# Reviewing a minibinder against a Streptomycetaceae carrier domain

This site on a carrier domain-containing protein from Streptomycetaceae poses a mixed chemical problem. A helix exposes nonpolar side chains among aspartates, and the following loop adds more acids. A binder has to cover the greasy surface without stranding those charges away from water.

Target sequence: MLTELKQHVARRLGLTPEEVFDGRPLSAVLVASPTAINSIDLLDAFAGALADTGFDDDVELPTMTLDHTAEDVVQALGRQLAPTAS

Starting binder, 91 residues: SAAEKVAAARAEMKEVQKMSRADKITAFKKAVNKIVEEEPDPDVKIALFGVLLEYVLSVGMTAKELLDIIPGVRNGIYDALRAFLAKKERQ

Modelled complex:
């Protein structure tokens, strides 16, 4: 599930998953992306990837600044997608 | 001035954060449309969209709701960037 989500994020940004999820901040990912010109394109990529995986109705995008990593965002999304332990 | 417009937009977004979900989404869409239709200066447009993007994730939109507004925001930003470049070429 998260692996599939990461693949869709990377595809929408024109990068490999290794290039997106390499621990650098989203500001560096934005610069590296051939398709993203503005931070709105990062939002579009993550929201679009949730739609690609069928979860766009149930998941709010987390707080993400350009200082966060793409991994931070996906982990926060994963917490929303995982049912509570109870 | 541009600084006054940016400060007003920032204050408006802080008030939007206190609204119900449906009202937040409606207010955010109205703010986007206002910038697109009413602000003539592309530099100011870009700055105002920057304020809106700063606050968009605090609204609590689902991905589906966000995807509903993204085309308008992106088109507005890209139109402002094109207008900025056209202005720069005349100088």

All structures and binding effects described here come from computation, not measurement. At the start, the binder's third and fourth helices lie against target Ile40, Leu43, Ala47 and Leu61, while its basic side chains meet nearby acids. Each mutant is made from, and compared with, the best design so far, called the reference.

## Arginine 21 to lysine

Binder Arg21, in helix 2, forms a salt bridge with target Glu60. The lysine mutant is predicted to bind about as well as the reference and is not kept. Lys21 only grazes Glu60, and binder Lys64 stops packing against target Asp57, so these contacts seem to contribute little here.

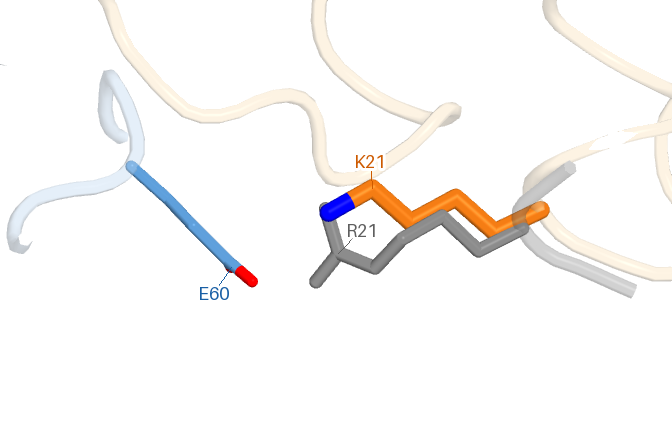
Arginine 21 to lysine near target Glu60, with the old side chain gray, the new one orange and target residues blue. The close-ups each come from a single predicted structure, whose polar contacts are dashed; the discussion ignores those that don't recur across predictions.

## Leucine 67 to tyrosine

Binder Leu67, in helix 4, rests on target Ala47 and Gly48. Tyrosine here greatly weakens predicted binding. No reliable bound arrangement emerges, possibly because a large ring with a polar tip fits this shallow surface less well than leucine.

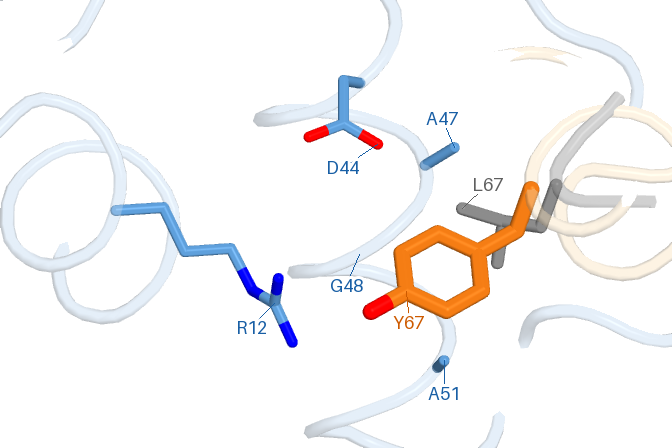
Leucine 67 to tyrosine, with target Arg12, Asp44, Ala47, Gly48 and Ala51.

## Leucine 67 to histidine

Histidine offers a smaller ring in place of the same leucine over target Ala47 and Gly48. Modelling this substitution suggests far poorer binding. The binder's placement is again uncertain, and the two results point to a preference for an aliphatic side chain.

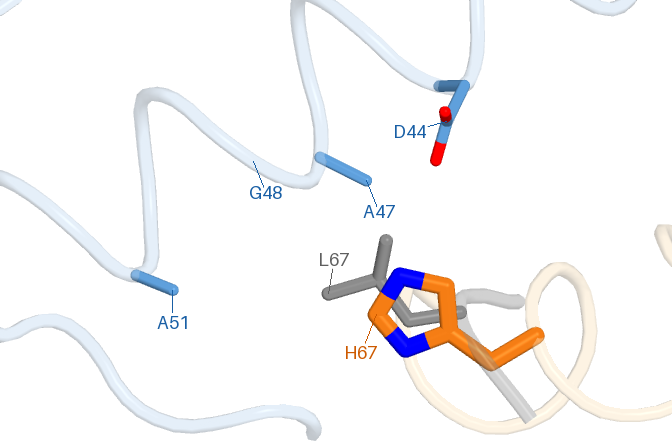
Leucine 67 to histidine, with target Asp44, Ala47, Gly48 and Ala51.

## Alanine 63 to arginine

Binder Ala63, at the start of helix 4, touches target Ala47, Leu50 and Asp56 and makes backbone hydrogen bonds with Asp56 and Val59. Following substitution with arginine, predicted binding is enhanced, and this mutant becomes the reference.

Arg63 forms a salt bridge and a backbone hydrogen bond with target Asp57 and lies against Ala47 and Ala51. The binder shifts: its Leu53 reaches target Asn38 and Ser39, while its Lys64 leaves target Asp56 and its Leu66 leaves target Leu61. Pairing with the acidic loop plausibly outweighs these losses and the nearby positive charge of target Arg12.

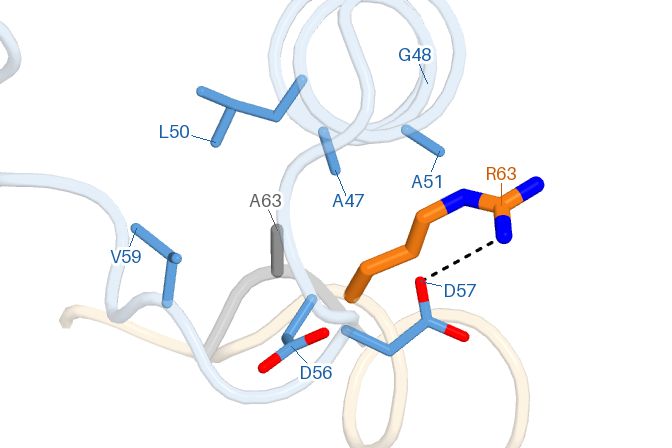
Alanine 63 to arginine, with target Ala47, Leu50, Ala51, Asp56, Asp57 and Val59.

## Arginine 74 to phenylalanine

Binder Arg74, in helix 4, forms salt bridges with target Asp41 and Asp44. For the phenylalanine mutant, the computed result is a large loss of binding relative to the reference. No dependable complex is found. A neutral ring cannot replace the charge pairing and would probably leave both acids poorly compensated.

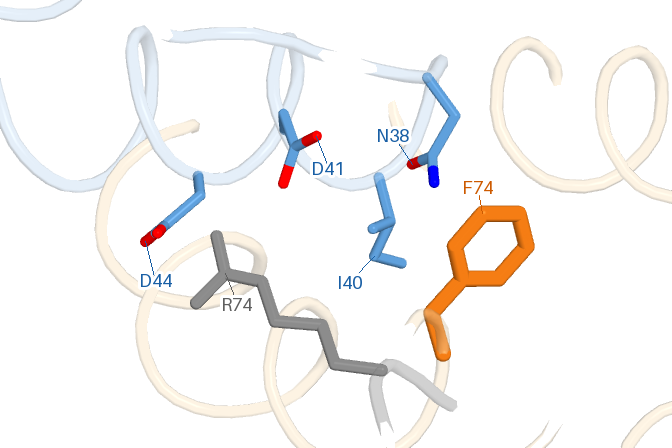
Arginine 74 to phenylalanine, overlaid on the reference pose, with target Asn38, Ile40, Asp41 and Asp44.

## Methionine 61 to isoleucine

Binder Met61, in the loop before helix 4, shares a backbone hydrogen bond with target Leu61. The isoleucine mutant is expected to bind much less tightly than the reference. Its position on the target is unresolved. Isoleucine branches close to the backbone and may disfavor the loop shape that the bond requires.

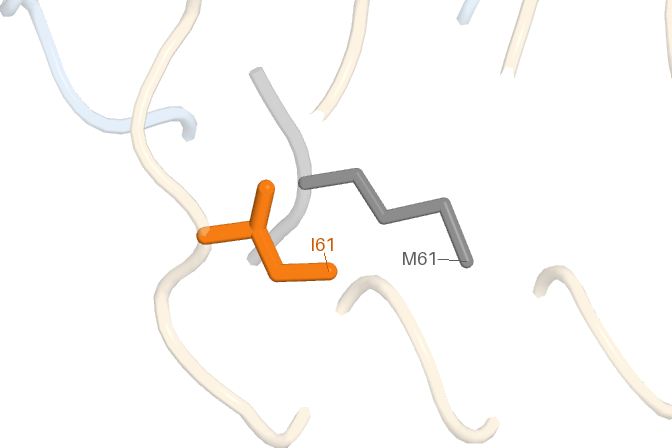
Methionine 61 to isoleucine, with no target residue close enough to draw.

## Leucine 57 to lysine

Binder Leu57, in helix 3, sits among target Ser39, Leu43, Met64, Thr65 and Leu66, with a backbone hydrogen bond to Met64. Lysine here sharply weakens predicted binding. The mutant has no convincing placement, likely because burying a charge among largely nonpolar neighbors is costly, even on an acidic target.

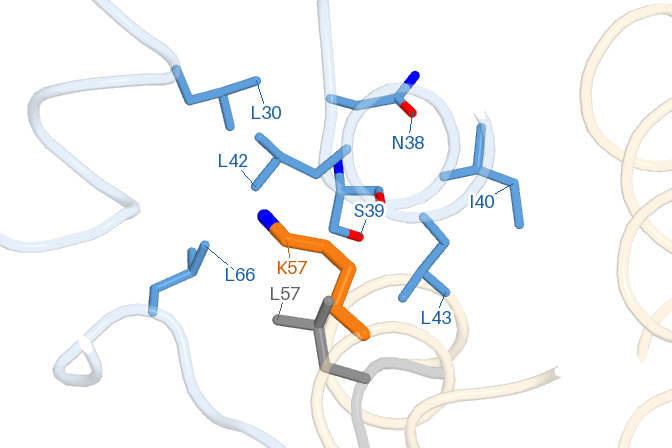
Leucine 57 to lysine, overlaid on the reference pose, with target residues including Ser39, Ile40, Leu43 and Leu66.

## Leucine 67 to glutamine

In the current reference, binder Leu67 has no persistent target contact. Modelling glutamine there suggests far poorer binding. Gln67 makes no lasting contact either, so contacts do not explain the loss. All three replacements tried add polarity, hinting that leucine's nonpolar shape supports the packing around helix 4.

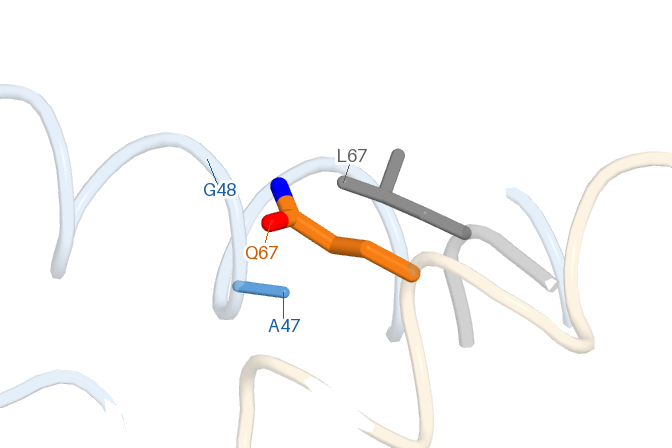
Leucine 67 to glutamine, with target Ala47 and Gly48.

## Asparagine 33 to aspartate

Binder Asn33, in helix 2, has no stable partner on the target. With aspartate in its place, predicted binding is reduced. Asp33 also lacks a partner, and binder Arg63 is no longer near target Arg12, neither of which accounts for the result. Extra negative charge may be unfavorable against an acidic target.

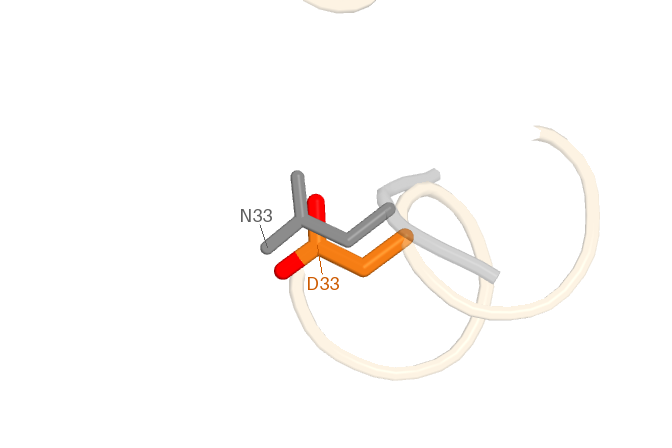
Asparagine 33 to aspartate, with no target residue within drawing range.

## Glutamate 65 to lysine

Binder Glu65 lies in helix 4 without consistently touching the target. For the lysine mutant, the prediction is a large loss of binding. No trustworthy pose is available to explain it. The reversal might destabilize the start of the helix, where acidic residues are generally favorable.

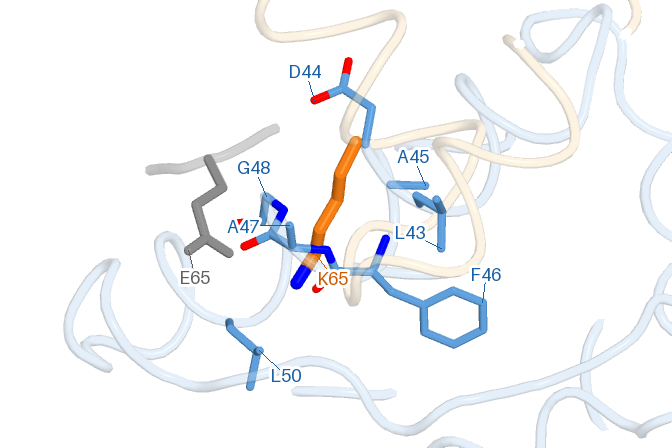
Glutamate 65 to lysine, overlaid on the reference pose, with target Leu43 through Gly48 and Leu50.

## Leucine 81 to alanine

Binder Leu81, in helix 5, makes no sustained target contact. The alanine mutant is predicted to bind far less tightly than the reference. It cannot be placed with confidence, and the cause may be indirect, such as lost packing within the binder.

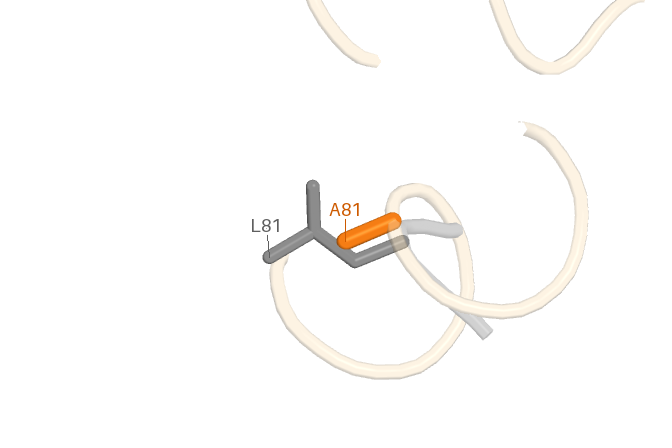
Leucine 81 to alanine, with no target residue near enough to show.

## Arginine 74 to glutamate

This substitution reverses the charge that binder Arg74 presents to target Asp41 and Asp44. Glutamate greatly weakens computed binding. No clear binding geometry remains, as might follow from bringing three carboxylates together. Taken with the phenylalanine mutant, this argues for positive charge here.

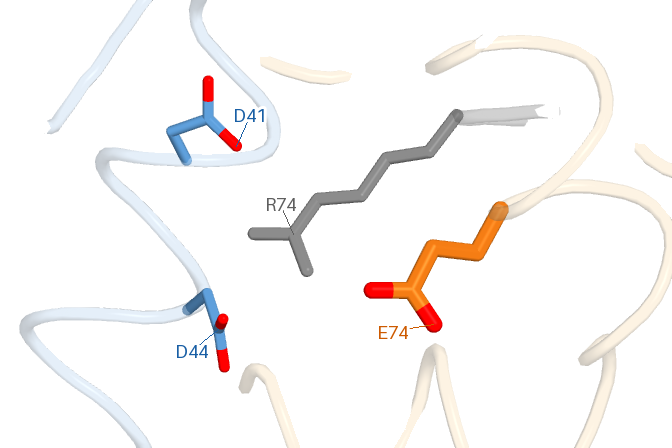
Arginine 74 to glutamate, overlaid on the reference pose, with target Asp41 and Asp44.

## Isoleucine 77 to asparagine

Binder Ile77, in the loop after helix 4, only brushes target Asn38. Modelling asparagine there suggests much better binding, and this mutant, which retains Arg63, becomes the reference.

Asn77 has no regular target contact, but the binder repositions. Its Arg10 now packs against target Leu66, its Lys14 pairs with target Asp67, and its Gly50 backbone hydrogen bonds to target Ser39. Binder Arg21 lets go of target Glu60, and binder Leu53 of target Asn38. The benefit appears indirect: asparagine may allow a loop shape that seats the binder better.

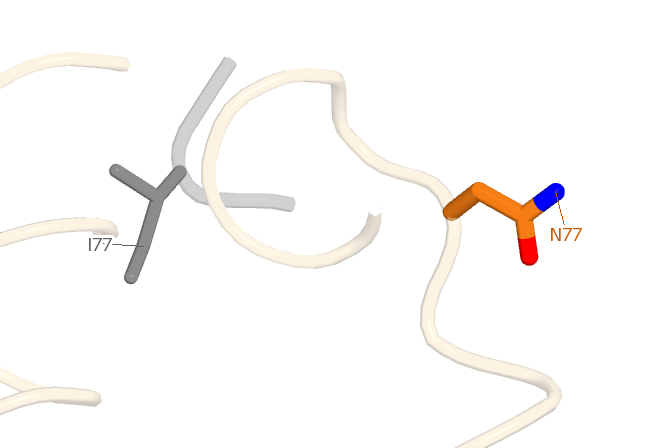
Isoleucine 77 to asparagine, with the old binder overlaid on the new pose and no target residue close enough to draw.

## Glutamate 54 to isoleucine

Binder Glu54, in helix 3, touches target Ser39 and Thr65 and hydrogen bonds to Ser39 and the backbone of target Leu66. Following the change to isoleucine, predicted binding is reduced. Ile54 contacts target Ser39, Leu43, Met64 and Thr65, but both hydrogen bonds disappear, as do those from binder Gly50 and Val51 to Ser39. Added nonpolar contact apparently cannot repay the loss of this network.

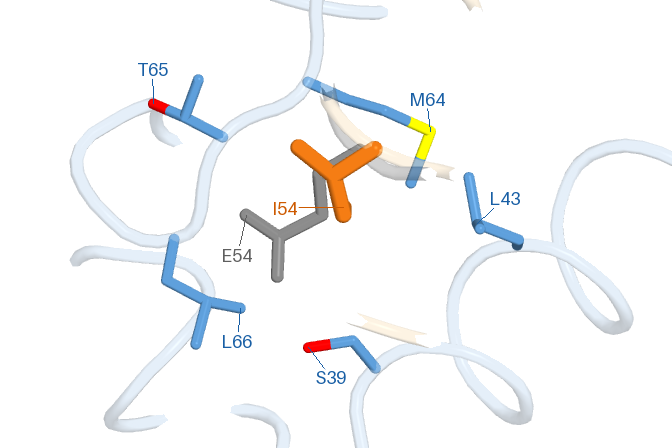
Glutamate 54 to isoleucine, with target Ser39, Leu43, Met64, Thr65 and Leu66.

## Leucine 66 to glutamine

Binder Leu66, in helix 4, nestles against target Leu43, Ala47 and Leu61. For the glutamine mutant, the computed outcome is a large loss of binding. Gln66 still touches Leu61 and hydrogen bonds to the Leu43 backbone, but the binder loses backbone bonds to target Ser39 and the bond from its Arg63 to target Asp56. An amide probably suits this hydrophobic patch poorly.

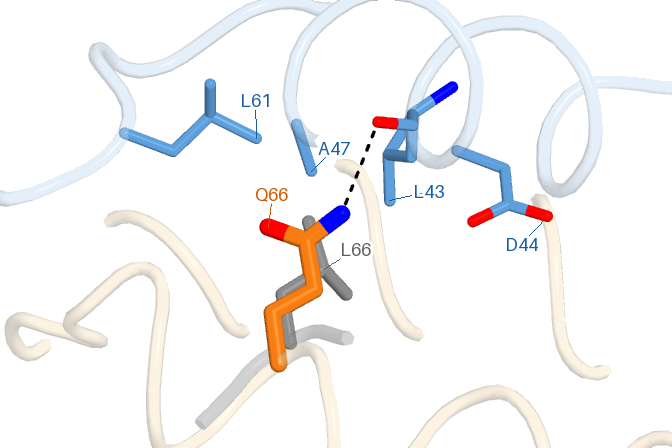
Leucine 66 to glutamine, with target Leu43, Asp44, Ala47 and Leu61.

## Isoleucine 70 to threonine

Binder Ile70, in helix 4, covers target Ile40, Leu43 and Asp44. The threonine mutant is expected to bind much as the reference does and is not carried forward. Thr70 keeps Ile40 and Asp44, gives up Leu43 and adds a hydrogen bond to Asp44. At this boundary between greasy and charged surface, the new bond may offset the lost packing.

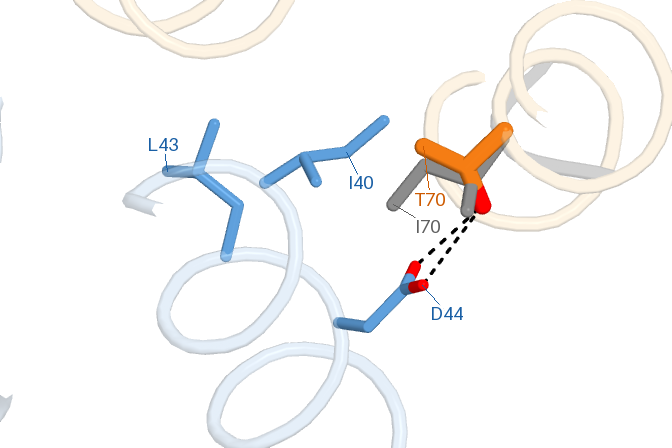
Isoleucine 70 to threonine, with target Ile40, Leu43 and Asp44.

## Isoleucine 46 to phenylalanine

Binder Ile46, in helix 3, lightly touches target Asn38 and Ile40. Phenylalanine here severely weakens predicted binding. The ring packs more fully against both residues, so the contacts leave the loss unexplained. Its bulk may strain the binder's own fold.

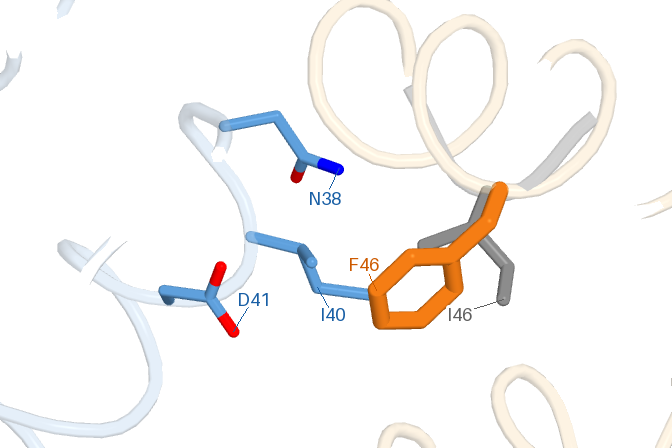
Isoleucine 46 to phenylalanine, with target Asn38, Ile40 and Asp41.

## Leucine 53 to serine

Binder Leu53, in helix 3, leans on target Ile40. Modelling serine there suggests poorer binding. Ser53 scarcely reaches Ile40 or Leu43, while binder Ile70 loses target Leu43 and binder Val73 loses target Ile40. The small polar side chain seems to loosen the surrounding hydrophobic cluster.

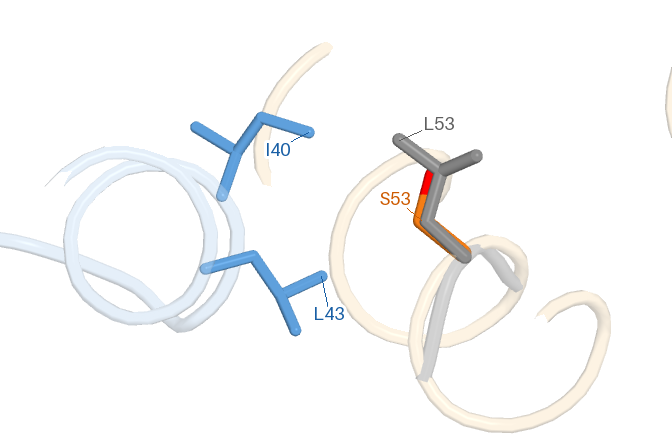
Leucine 53 to serine, with target Ile40 and Leu43.

## The resulting design and what the target wants

The best design overall carries alanine 63 to arginine and isoleucine 77 to asparagine. It is predicted to bind far better than the start, with a confidently modelled interface.

Final sequence: SAAEKVAAARAEMKEVQKMSRADKITAFKKAVNKIVEEEPDPDVKIALFGVLLEYVLSVGMTRKELLDIIPGVRNGNYDALRAFLAKKERQ

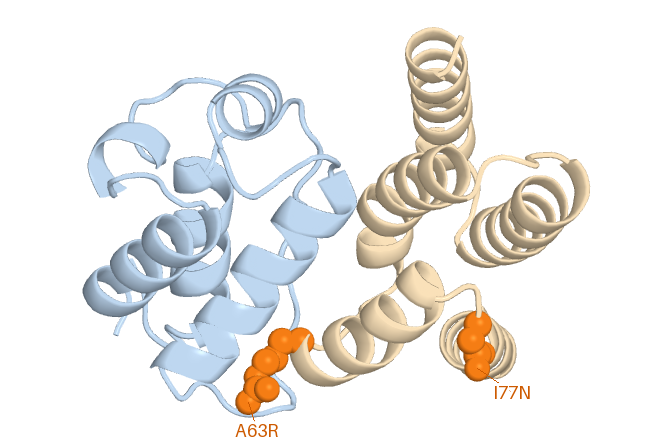
The final complex, with the target pale blue, the binder pale orange and the side chains changed from the start as orange spheres.

The predictions favor an aliphatic center, with binder leucines at 53, 57, 66 and 67 covering target Ile40, Leu43, Ala47, Gly48 and Leu61. Binder position 70, at the edge, accepts isoleucine or threonine.

Around that center, they favor specifically paired polar groups: binder Arg74 with target Asp41 and Asp44, binder Arg63 with target Asp57, and binder Glu54 with target Ser39 and the target's Leu66 backbone. In the binder's loops, methionine at 61 and asparagine at 77 are each preferred to isoleucine.

They disfavor polar replacements for the central leucines, loss of the charge at 74 and a bulky ring at 46. They also favor keeping binder Asn33, Glu65 and Leu81, although none holds a lasting target contact. Despite the target's acidity, adding lysine at 57 or 65 lowers predicted binding, so new positive charge seems best placed where it can reach a particular carboxylate.